The binder covers a patch of an enediyne antibiotic chromoprotein from Pseudonocardiaceae where short stretches of β-strand meet several loops. This surface mixes hydrophobic side chains with exposed backbone groups available for hydrogen bonding.

Target sequence: MTAVFAVAAGITVLSGTSPAVAAVTPSITVDPTTGLAGGDRVAVYGKNFPAGQVIAVIQCNDPGHSPEKLACNLAGYVSEAADATGGFTQKLTVRSSFDGVNLVTGEPLGKIDCTVAPGCTVLAANVEGAPVFAEPVPISFGS

Starting nanobody (VHH): DVQLVESGGGLVQPGGSLRLSCAASESIASILRLAWYRQGPGEQRELVAVIWKKGNTFYADSVKGRFTISRDNAKNMVYLLMSNLRPEDTAVYYCNRLLRRPWGQGTQVTVSS

The two are predicted to dock like this:
Amino acid sequence: MTAVFAVAAGITVLSGTSPAVAAVTPSITVDPTTGLAGGDRVAVYGKNFPAGQVIAVIQCNDPGHSPEKLACNLAGYVSEAADATGGFTQKLTVRSSFDGVNLVTGEPLGKIDCTVAPGCTVLAANVEGAPVFAEPVPISFGS
Amino acid sequence: DVQLVESGGGLVQPGGSLRLSCAASESIASILRLAWYRQGPGEQRELVAVIWKKGNTFYADSVKGRFTISRDNAKNMVYLLMSNLRPEDTAVYYCNRLLRRPWGQGTQVTVSS
């Protein structure tokens, strides 16, 4: 699962070449994650990212085990450099639907409807240096 | 690491056209995603267009139908053909690999009557 998101987001994860500190894993918290409406802004708090590196935050579908099906809202991403402690705070505008683009191939994957299963996620990863990414966070839209 | 240098900006009247160029210091044939960004006065830098290695493209809504991104792997060039220019297209334009830093100097486009 983790490698699927990294590859689909266009971040190369090479086995045996990612010597990140094993005891410290980058993560994000998204608030809120449920009851969302299109156009809502969610808070995204990052920690344990490489200090000073730019971290991109983007909404995507949930591709399951098929990285070629990862579809992201390229028009809506935000980014910020992680602070000296490896943290960041960002606001991400989420959409209940969006035109999905595979970040590896550029293939338009059509309209993604985040209100139906399997729903959508928020991803965060560095854009420079050694590949580092957080576990994707599911989000759900209310009725 | 590939260096990308922007050129081709200038002063143009509304409705005019310009082609921006982005020259790479080495082969771009293997580069997965190349992009143009822009930053208007007092604004944040925004994504304008992306071209993938396979030829797929993406455009911001504000430029769809007016701008065309292309890549010429033989010449190691990325281009942005801008047509029907509007004053709101005034910005410094930057070329880079998608989501990568550092930024180049950029090339200024000014659309003014």
């Amino acid at each position: 699962m983790t490698a699927v998101f990294a590859v689909a987001a266009g971040i190369t994860v090479l086995s045996g070449t990612s010597p990140a500190v094993a005891a410290v894993t980058p993560s994000i918290t998204v608030d809120p994650t449920t009851g969302l409406a299109g156009g809502d802004r969610v808070a995204v708090y990052g920690k344990n990212f490489p200090a000073g590196q730019v971290i991109a935050v983007i909404q995507c579908n949930d591709p399951g085990h098929s990285p070629e099906k990862l579809a992201c809202n390229l028009a809506g991403y935000v980014s910020e450099a992680a602070d000296a402690t490896g943290g960041f705070t960002q606001k991400l505008t989420v959409r209940s639907s969006f035109d999905g683009v595979n970040l590896v191939t550029g293939e338009p994957l059509g309209k993604i409807d985040c209100t139906v299963a399997p729903g959508c996620t928020v991803l965060a990863a560095n854009v420079e240096g050694a590949p580092v990414f957080a576990e994707p966070v599911p989000i759900s839209f209310g009725s | 690491d590939v260096q990308l240098v922007e050129s081709g900006g200038g002063l143009v009247q509304p409705g005019g056209s310009l082609r921006l160029s982005c020259a790479a210091s080495e082969s771009i044939a293997s580069i997965l995603r190349l992009a143009w960004y822009r930053q208007g006065p007092g604004e944040q830098r925004e994504l304008v267009a992306v071209i993938w290695k396979k030829g797929n493209t993406f455009y911001a809504d504000s430029v769809k139908g007016r701008f065309t991104i292309s890549r010429d792997n033989a010449k190691n060039m990325v281009y942005l053909l801008m047509s029907n220019l509007r004053p709101e297209d005034t910005a410094v334009y930057y070329c880079n690999r998608l989501l990568r830093r550092p930024w180049g100097q950029g090339t200024q486009v000014t659309v003014s009557s």

Numbering is sequential along each chain and follows no antibody scheme. All structures and outcomes described here come from computation, and none is an experimental measurement. Each trial makes substitutions in the template, the best binder so far, and is compared with it.

## Trial 1: positions 52 and 101

With p.Trp52Thr and p.Arg101Tyr, the binder is predicted to bind far worse, and no reliable complex emerges. In the template, Trp52 of CDR2 lies against target Leu74, Val101, Leu103, Thr105 and Gly106 and hydrogen-bonds to the Leu103 backbone, while Arg101 of CDR3 touches target Val54. Threonine cannot span the same surface as an indole ring. That is the likelier cause, although the pairing leaves it unproven.

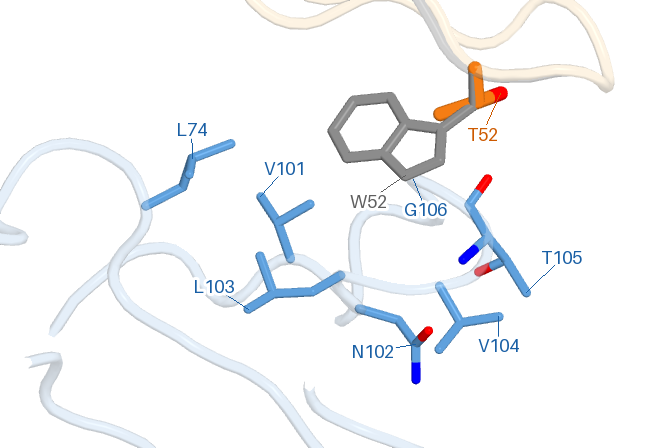
p.Trp52Thr is overlaid on the template's pose beside target Leu74 and Val101 to Gly106, with the old side chain gray, the new one orange and target residues blue. Only one of the repeated predictions is pictured each time, with dashes for its possible hydrogen bonds; some don't hold up in repeat predictions, and the text doesn't count them.

## Trial 2: positions 32 and 56

The pair p.Leu32Glu and p.Asn56Val underperforms heavily in silico, leaving the binder's placement uncertain. Leu32 of CDR1 normally rests on target Val104, and Asn56 of CDR2 hydrogen-bonds to the target's Thr105 backbone beside Gly106. Valine's side chain cannot make that bond, and glutamate would bring a charge next to a hydrophobic residue. Either could be responsible.

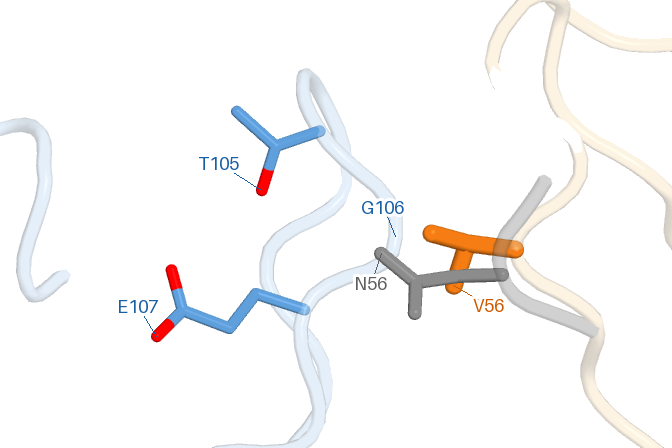
p.Asn56Val is shown with target Thr105, Gly106 and Glu107.

## Trial 3: position 50

Predicted affinity falls sharply with p.Val50Leu alone, and the model cannot settle on a binding mode. Val50 of CDR2 only grazes target Leu74, so lost contacts do not explain the result. The longer leucine may crowd Leu74 or the binder side chains around it.

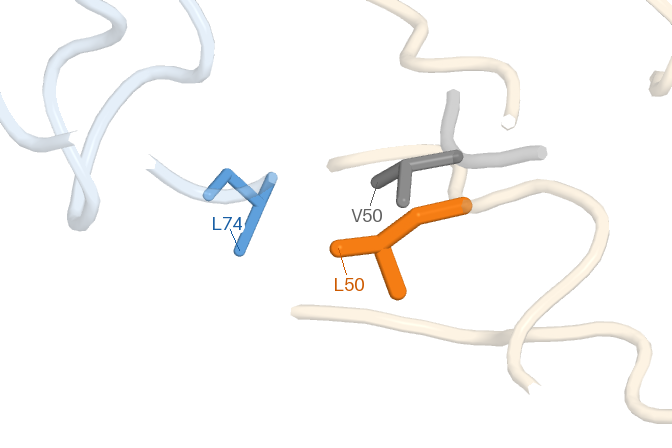
p.Val50Leu is shown with target Leu74.

## Trial 4: positions 32, 50 and 58

Together, p.Leu32Val, p.Val50Tyr and p.Phe58Asp are expected to hurt badly, and they yield no dependable structure of the complex. Valine shortens the side chain facing target Val104, and tyrosine again enlarges binder position 50. Aspartate puts a charge where Phe58 of CDR2 covers target Leu74 and Ala75. The individual costs cannot be separated.

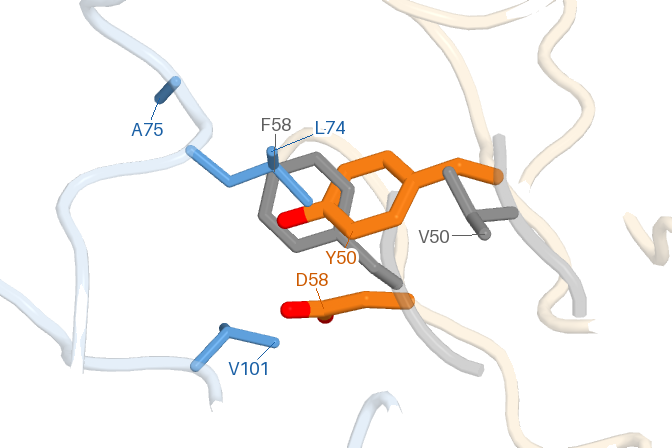
p.Phe58Asp and p.Val50Tyr are shown with target Leu74, Ala75 and Val101.

## Trial 5: positions 33, 58 and 99

Predicted affinity is essentially unchanged by p.Arg33Asn, p.Phe58Tyr and p.Leu99Asn, so the template stays. In a shifted pose, binder Tyr58 retains the contacts with target Leu74 and Ala75, suggesting that either aromatic ring serves. CDR1 position 33 loses its hydrogen bond to the target's Leu103 backbone. CDR3 position 99 trades contact with target Tyr77 and Val127 for a hydrogen bond to Ser79, and binder Arg101 gains one to the target's Gly52 backbone. Gains and losses may cancel.

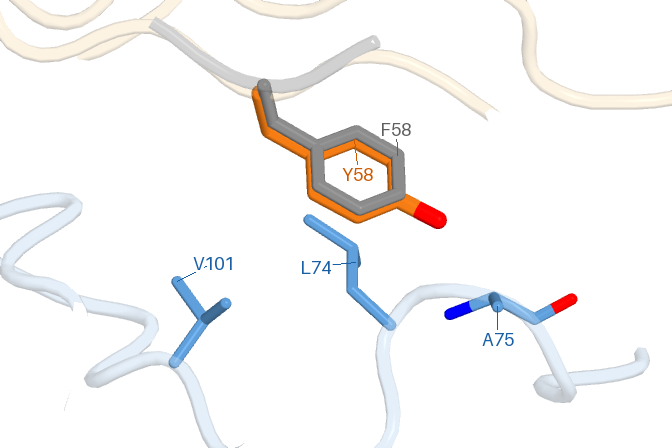
p.Phe58Tyr is shown with target Leu74, Ala75 and Val101.

## Trial 6: position 32

The substitution p.Leu32Asn is predicted to bind far better, and this variant becomes the template. Where leucine merely leans on target Val104, asparagine hydrogen-bonds to its backbone. A small neutral amide plausibly suits this loop edge because it satisfies an exposed peptide group. Elsewhere, binder Leu47 meets target Tyr77 and binder Arg101 bonds to the target's Gly52 backbone, while binder Arg100 loses its bond to the target's Val127 backbone. The gain belongs to this substitution, though perhaps partly through these adjustments.

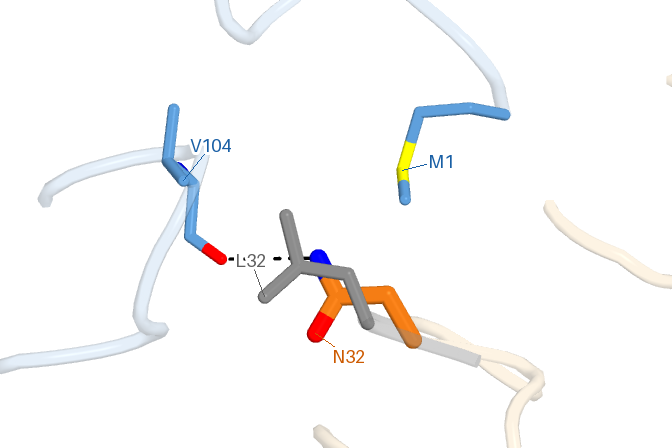
p.Leu32Asn is shown with target Met1 and Val104.

## Trial 7: positions 98, 99 and 100

A variant carrying p.Leu98Tyr, p.Leu99Phe and p.Arg100His in CDR3 outperforms the template in silico and replaces it. Binder Leu98 has no stable target contact, whereas Tyr98 lies against target Leu74 and Tyr77 and hydrogen-bonds to the Leu74 backbone. Binder Phe99 keeps leucine's partners, target Tyr77 and Val127, and adds Ala56, Ile58 and Leu103, with its backbone bonding to Tyr77 and Ser79. Binder His100 rests on target Val127 and Glu128, where arginine makes only glancing contacts.

The pose shifts, and framework Tyr37 now touches and hydrogen-bonds to target Tyr77. In exchange, the binder loses its Leu47 contact with target Tyr77, its Phe58 contact with target Ala75 and its Arg101 bond to target Gly52, and its Asp1 nears the like-charged target Glu128. Fuller coverage of the hydrophobic patch probably outweighs these costs, but this trial cannot credit any one substitution.

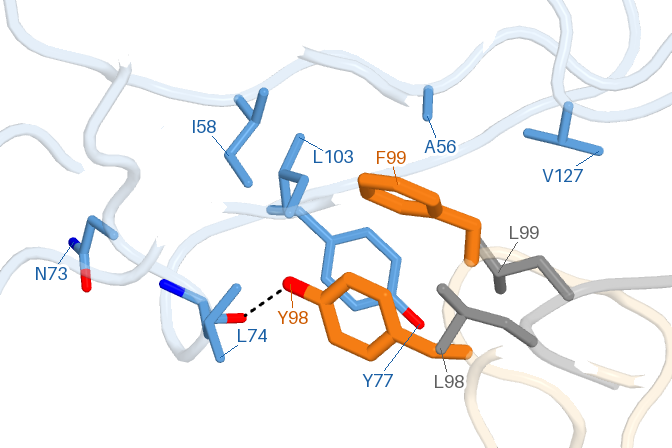
p.Leu99Phe and p.Leu98Tyr are shown with target Ala56, Ile58, Asn73, Leu74, Tyr77, Leu103 and Val127.

## Trial 8: position 97

With p.Arg97Lys in CDR3, predicted affinity falls. Both residues form a salt bridge with target Glu128, so the contacts offer no clear explanation. Arginine's broad guanidinium group may hold the carboxylate in a better geometry.

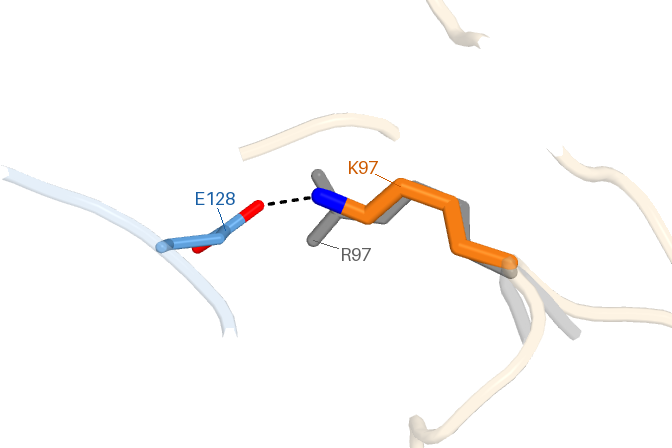
p.Arg97Lys is shown with target Glu128.

## Trial 9: position 98

The variant p.Tyr98Ile underperforms in silico by a wide margin. Isoleucine still touches target Leu74 but loses both the backbone hydrogen bond and the contact with target Tyr77. The salt bridge from binder Arg97 to target Glu128 also disappears, as does the contact of binder Leu47 with target Ala75. Added contacts from binder Trp52 and Phe58, and relief of the like-charge pairing at binder Asp1, do not compensate. Position 98 appears to need tyrosine's reach and hydrogen bonding as well as hydrophobicity.

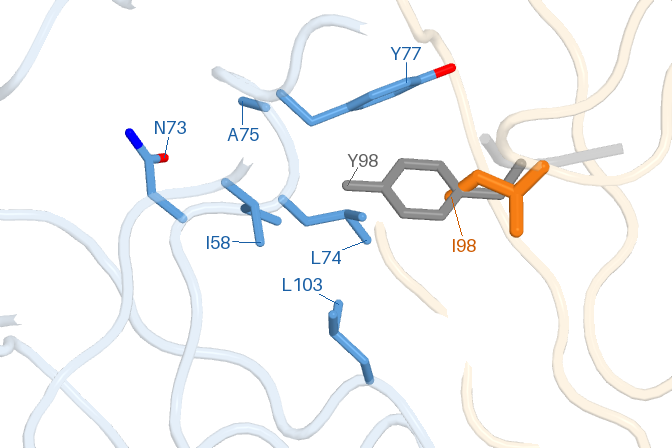
p.Tyr98Ile is shown with target Ile58, Asn73, Leu74, Ala75, Tyr77 and Leu103.

## Trial 10: positions 58, 98 and 101

Combining p.Phe58Val, p.Tyr98Asn and p.Arg101Trp is expected to hurt severely, and the modelled binder finds no convincing position. The binder loses two rings that flank target Leu74: Phe58, which by now also touches target Val101, and Tyr98. Bulky tryptophan meanwhile replaces the arginine beside target Ser79. Given trial 9, losing Tyr98 could be enough, but the others may contribute.

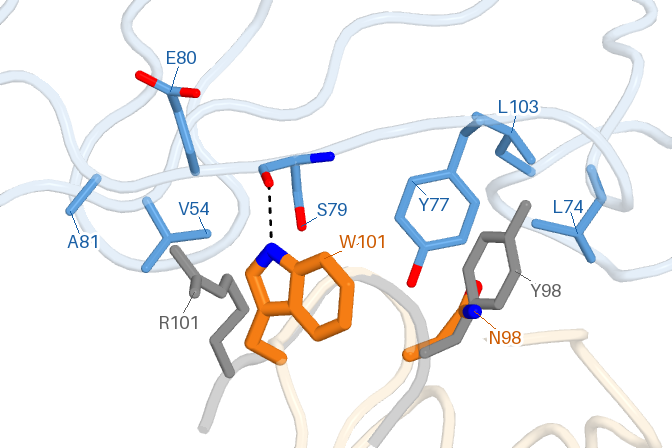
p.Arg101Trp and p.Tyr98Asn are shown with target Val54, Leu74, Tyr77, Ser79, Glu80, Ala81 and Leu103.

## Trial 11: positions 54 and 101

Predicted affinity rises with p.Lys54Asn and p.Arg101Lys, and both are carried forward. Lys54 of CDR2 has no consistent partner, whereas asparagine hydrogen-bonds to the target's Thr105 backbone. Binder position 101 exchanges contact with target Ser79 for a salt bridge to Glu80. Each adds a polar interaction at the rim of the site, and either or both may account for the gain.

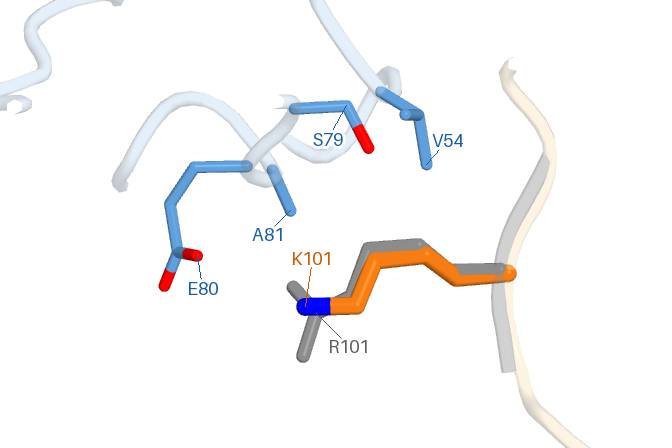
p.Arg101Lys is shown with target Val54, Ser79, Glu80 and Ala81.

## Trial 12: positions 33, 50 and 54

A binder with p.Arg33Lys, p.Val50Phe and p.Asn54Tyr is predicted to bind much worse, with no trustworthy arrangement on the target. The substitutions replace binder Arg33 and Asn54, which bond to the backbone of target Leu103 and Thr105, respectively, and add bulk near target Leu74. Since even leucine is poorly tolerated at binder position 50, phenylalanine is a reasonable suspect.

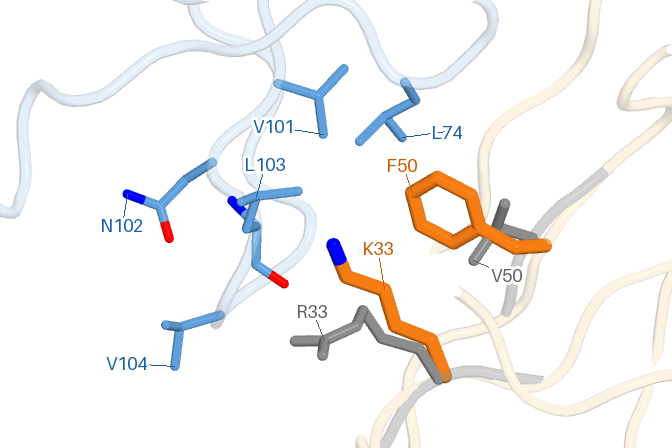
p.Arg33Lys and p.Val50Phe are overlaid on the template's pose beside target Leu74 and Val101 to Val104.

## Trial 13: positions 56 and 99

Introducing p.Asn56Tyr and p.Phe99Lys makes predicted affinity fall steeply, and the complex is no longer well defined. Tyrosine removes the binder amide that bonds to the target's Thr105 backbone. Lysine would place a charge in the hydrophobic hollow around target Ala56, Ile58 and Leu103, where shedding water is costly. Both are plausible causes.

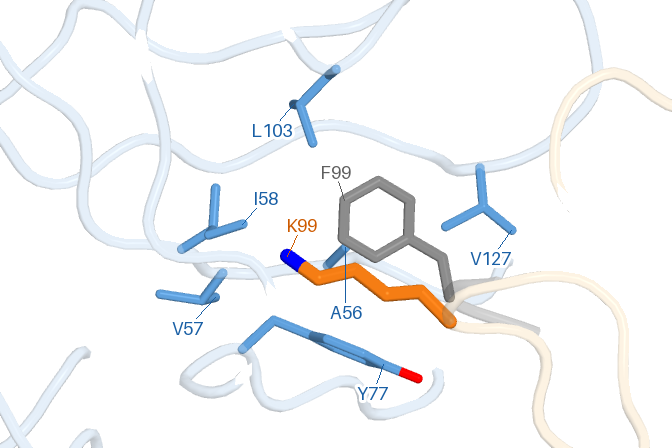
p.Phe99Lys is overlaid on the template's pose beside target Ala56, Val57, Ile58, Tyr77, Leu103 and Val127.

## Trial 14: positions 56, 58 and 100

The set p.Asn56Gln, p.Phe58Ser and p.His100Trp underperforms greatly in silico, and its orientation on the target is unresolved. Glutamine keeps the amide but may overshoot the target's Thr105 backbone. Serine would leave target Leu74 and Val101 less covered, and tryptophan may be too large beside target Val127 and Glu128. None is tested alone.

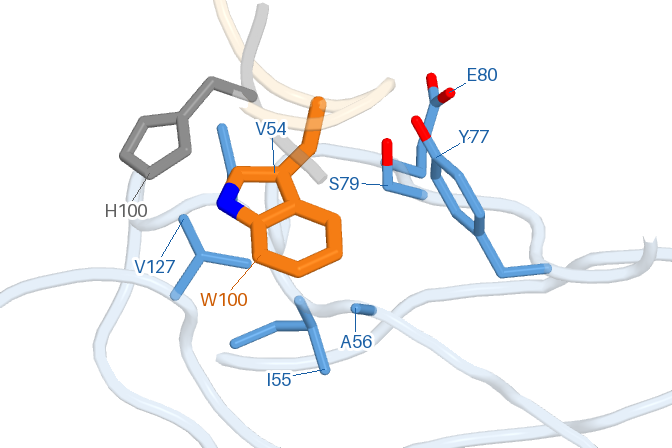
p.His100Trp is overlaid on the template's pose beside target Val54, Ile55, Ala56, Tyr77, Ser79, Glu80 and Val127.

## Trial 15: positions 32 and 99

With p.Asn32Leu and p.Phe99Pro, the binder is predicted to bind worse. The restored leucine touches target Gly10 and gives up the bond to the target's Val104 backbone. Proline still meets target Ala56, Tyr77 and Val127, but misses Ile58 and Leu103 and loses phenylalanine's backbone hydrogen bonds. Binder His100 gains a backbone bond to target Tyr77, while binder Lys101 parts from target Glu80. The decline fits trial 6, although proline may share responsibility.

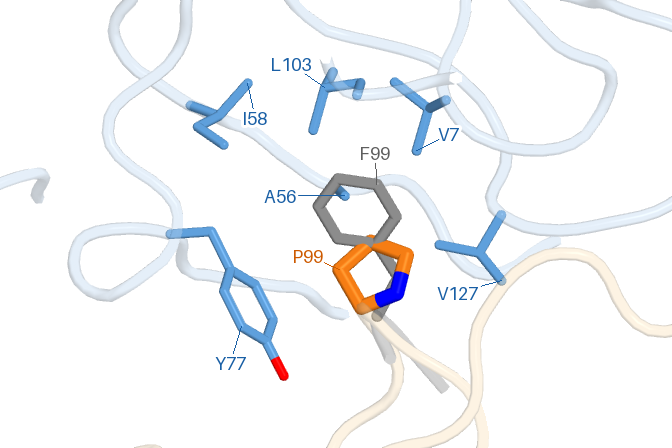
p.Phe99Pro is shown with target Val7, Ala56, Ile58, Tyr77, Leu103 and Val127.

## What the predictions favor

The best design is the template from trial 11, carrying p.Leu32Asn, p.Lys54Asn, p.Leu98Tyr, p.Leu99Phe, p.Arg100His and p.Arg101Lys. It is predicted to bind far better than the starting nanobody, and its interface is modelled with confidence.

Final sequence: DVQLVESGGGLVQPGGSLRLSCAASESIASINRLAWYRQGPGEQRELVAVIWKNGNTFYADSVKGRFTISRDNAKNMVYLLMSNLRPEDTAVYYCNRYFHKPWGQGTQVTVSS

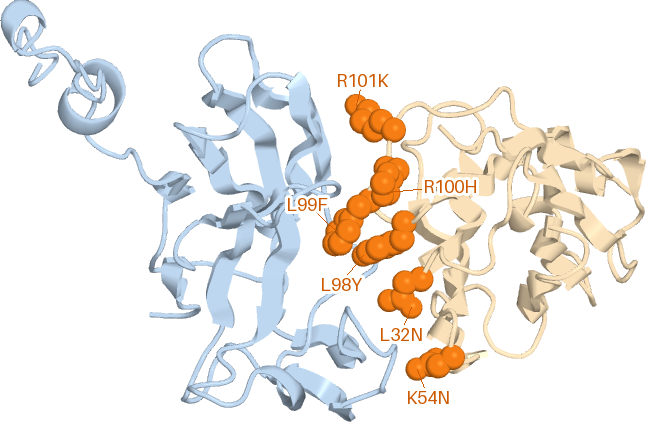
The whole final complex is shown with the target pale blue, the binder pale orange and side chains that differ from the start as orange spheres.

The predictions favor aromatic side chains over the target's hydrophobic center. Binder Trp52, Phe58 and Tyr98 surround target Leu74, and binder Phe99 fills the hollow between target Ala56, Ile58, Tyr77, Leu103 and Val127. Framework Tyr37 and Leu47 extend this cover, with binder His100 at its edge.

Along the target loop from Leu103 to Thr105, they favor hydrogen-bond partners for the backbone: asparagine at binder positions 32, 54 and 56, together with Arg33 and Trp52. At the rim, binder Arg97 pairs with target Glu128 and binder Lys101 with target Glu80. Binder Asp61 remains near the like-charged target Asp99, and no trial alters it.

Single substitutions give the firmest guidance, favoring Asn32, Val50, Arg97 and Tyr98 in the binder. The predictions argue against enlarging position 50 or removing the tyrosine at 98. Less certainly, because these changes occur only in combinations, they also disfavor losing the rings at 52 and 58, replacing Asn56, or placing a charge at 58 or 99.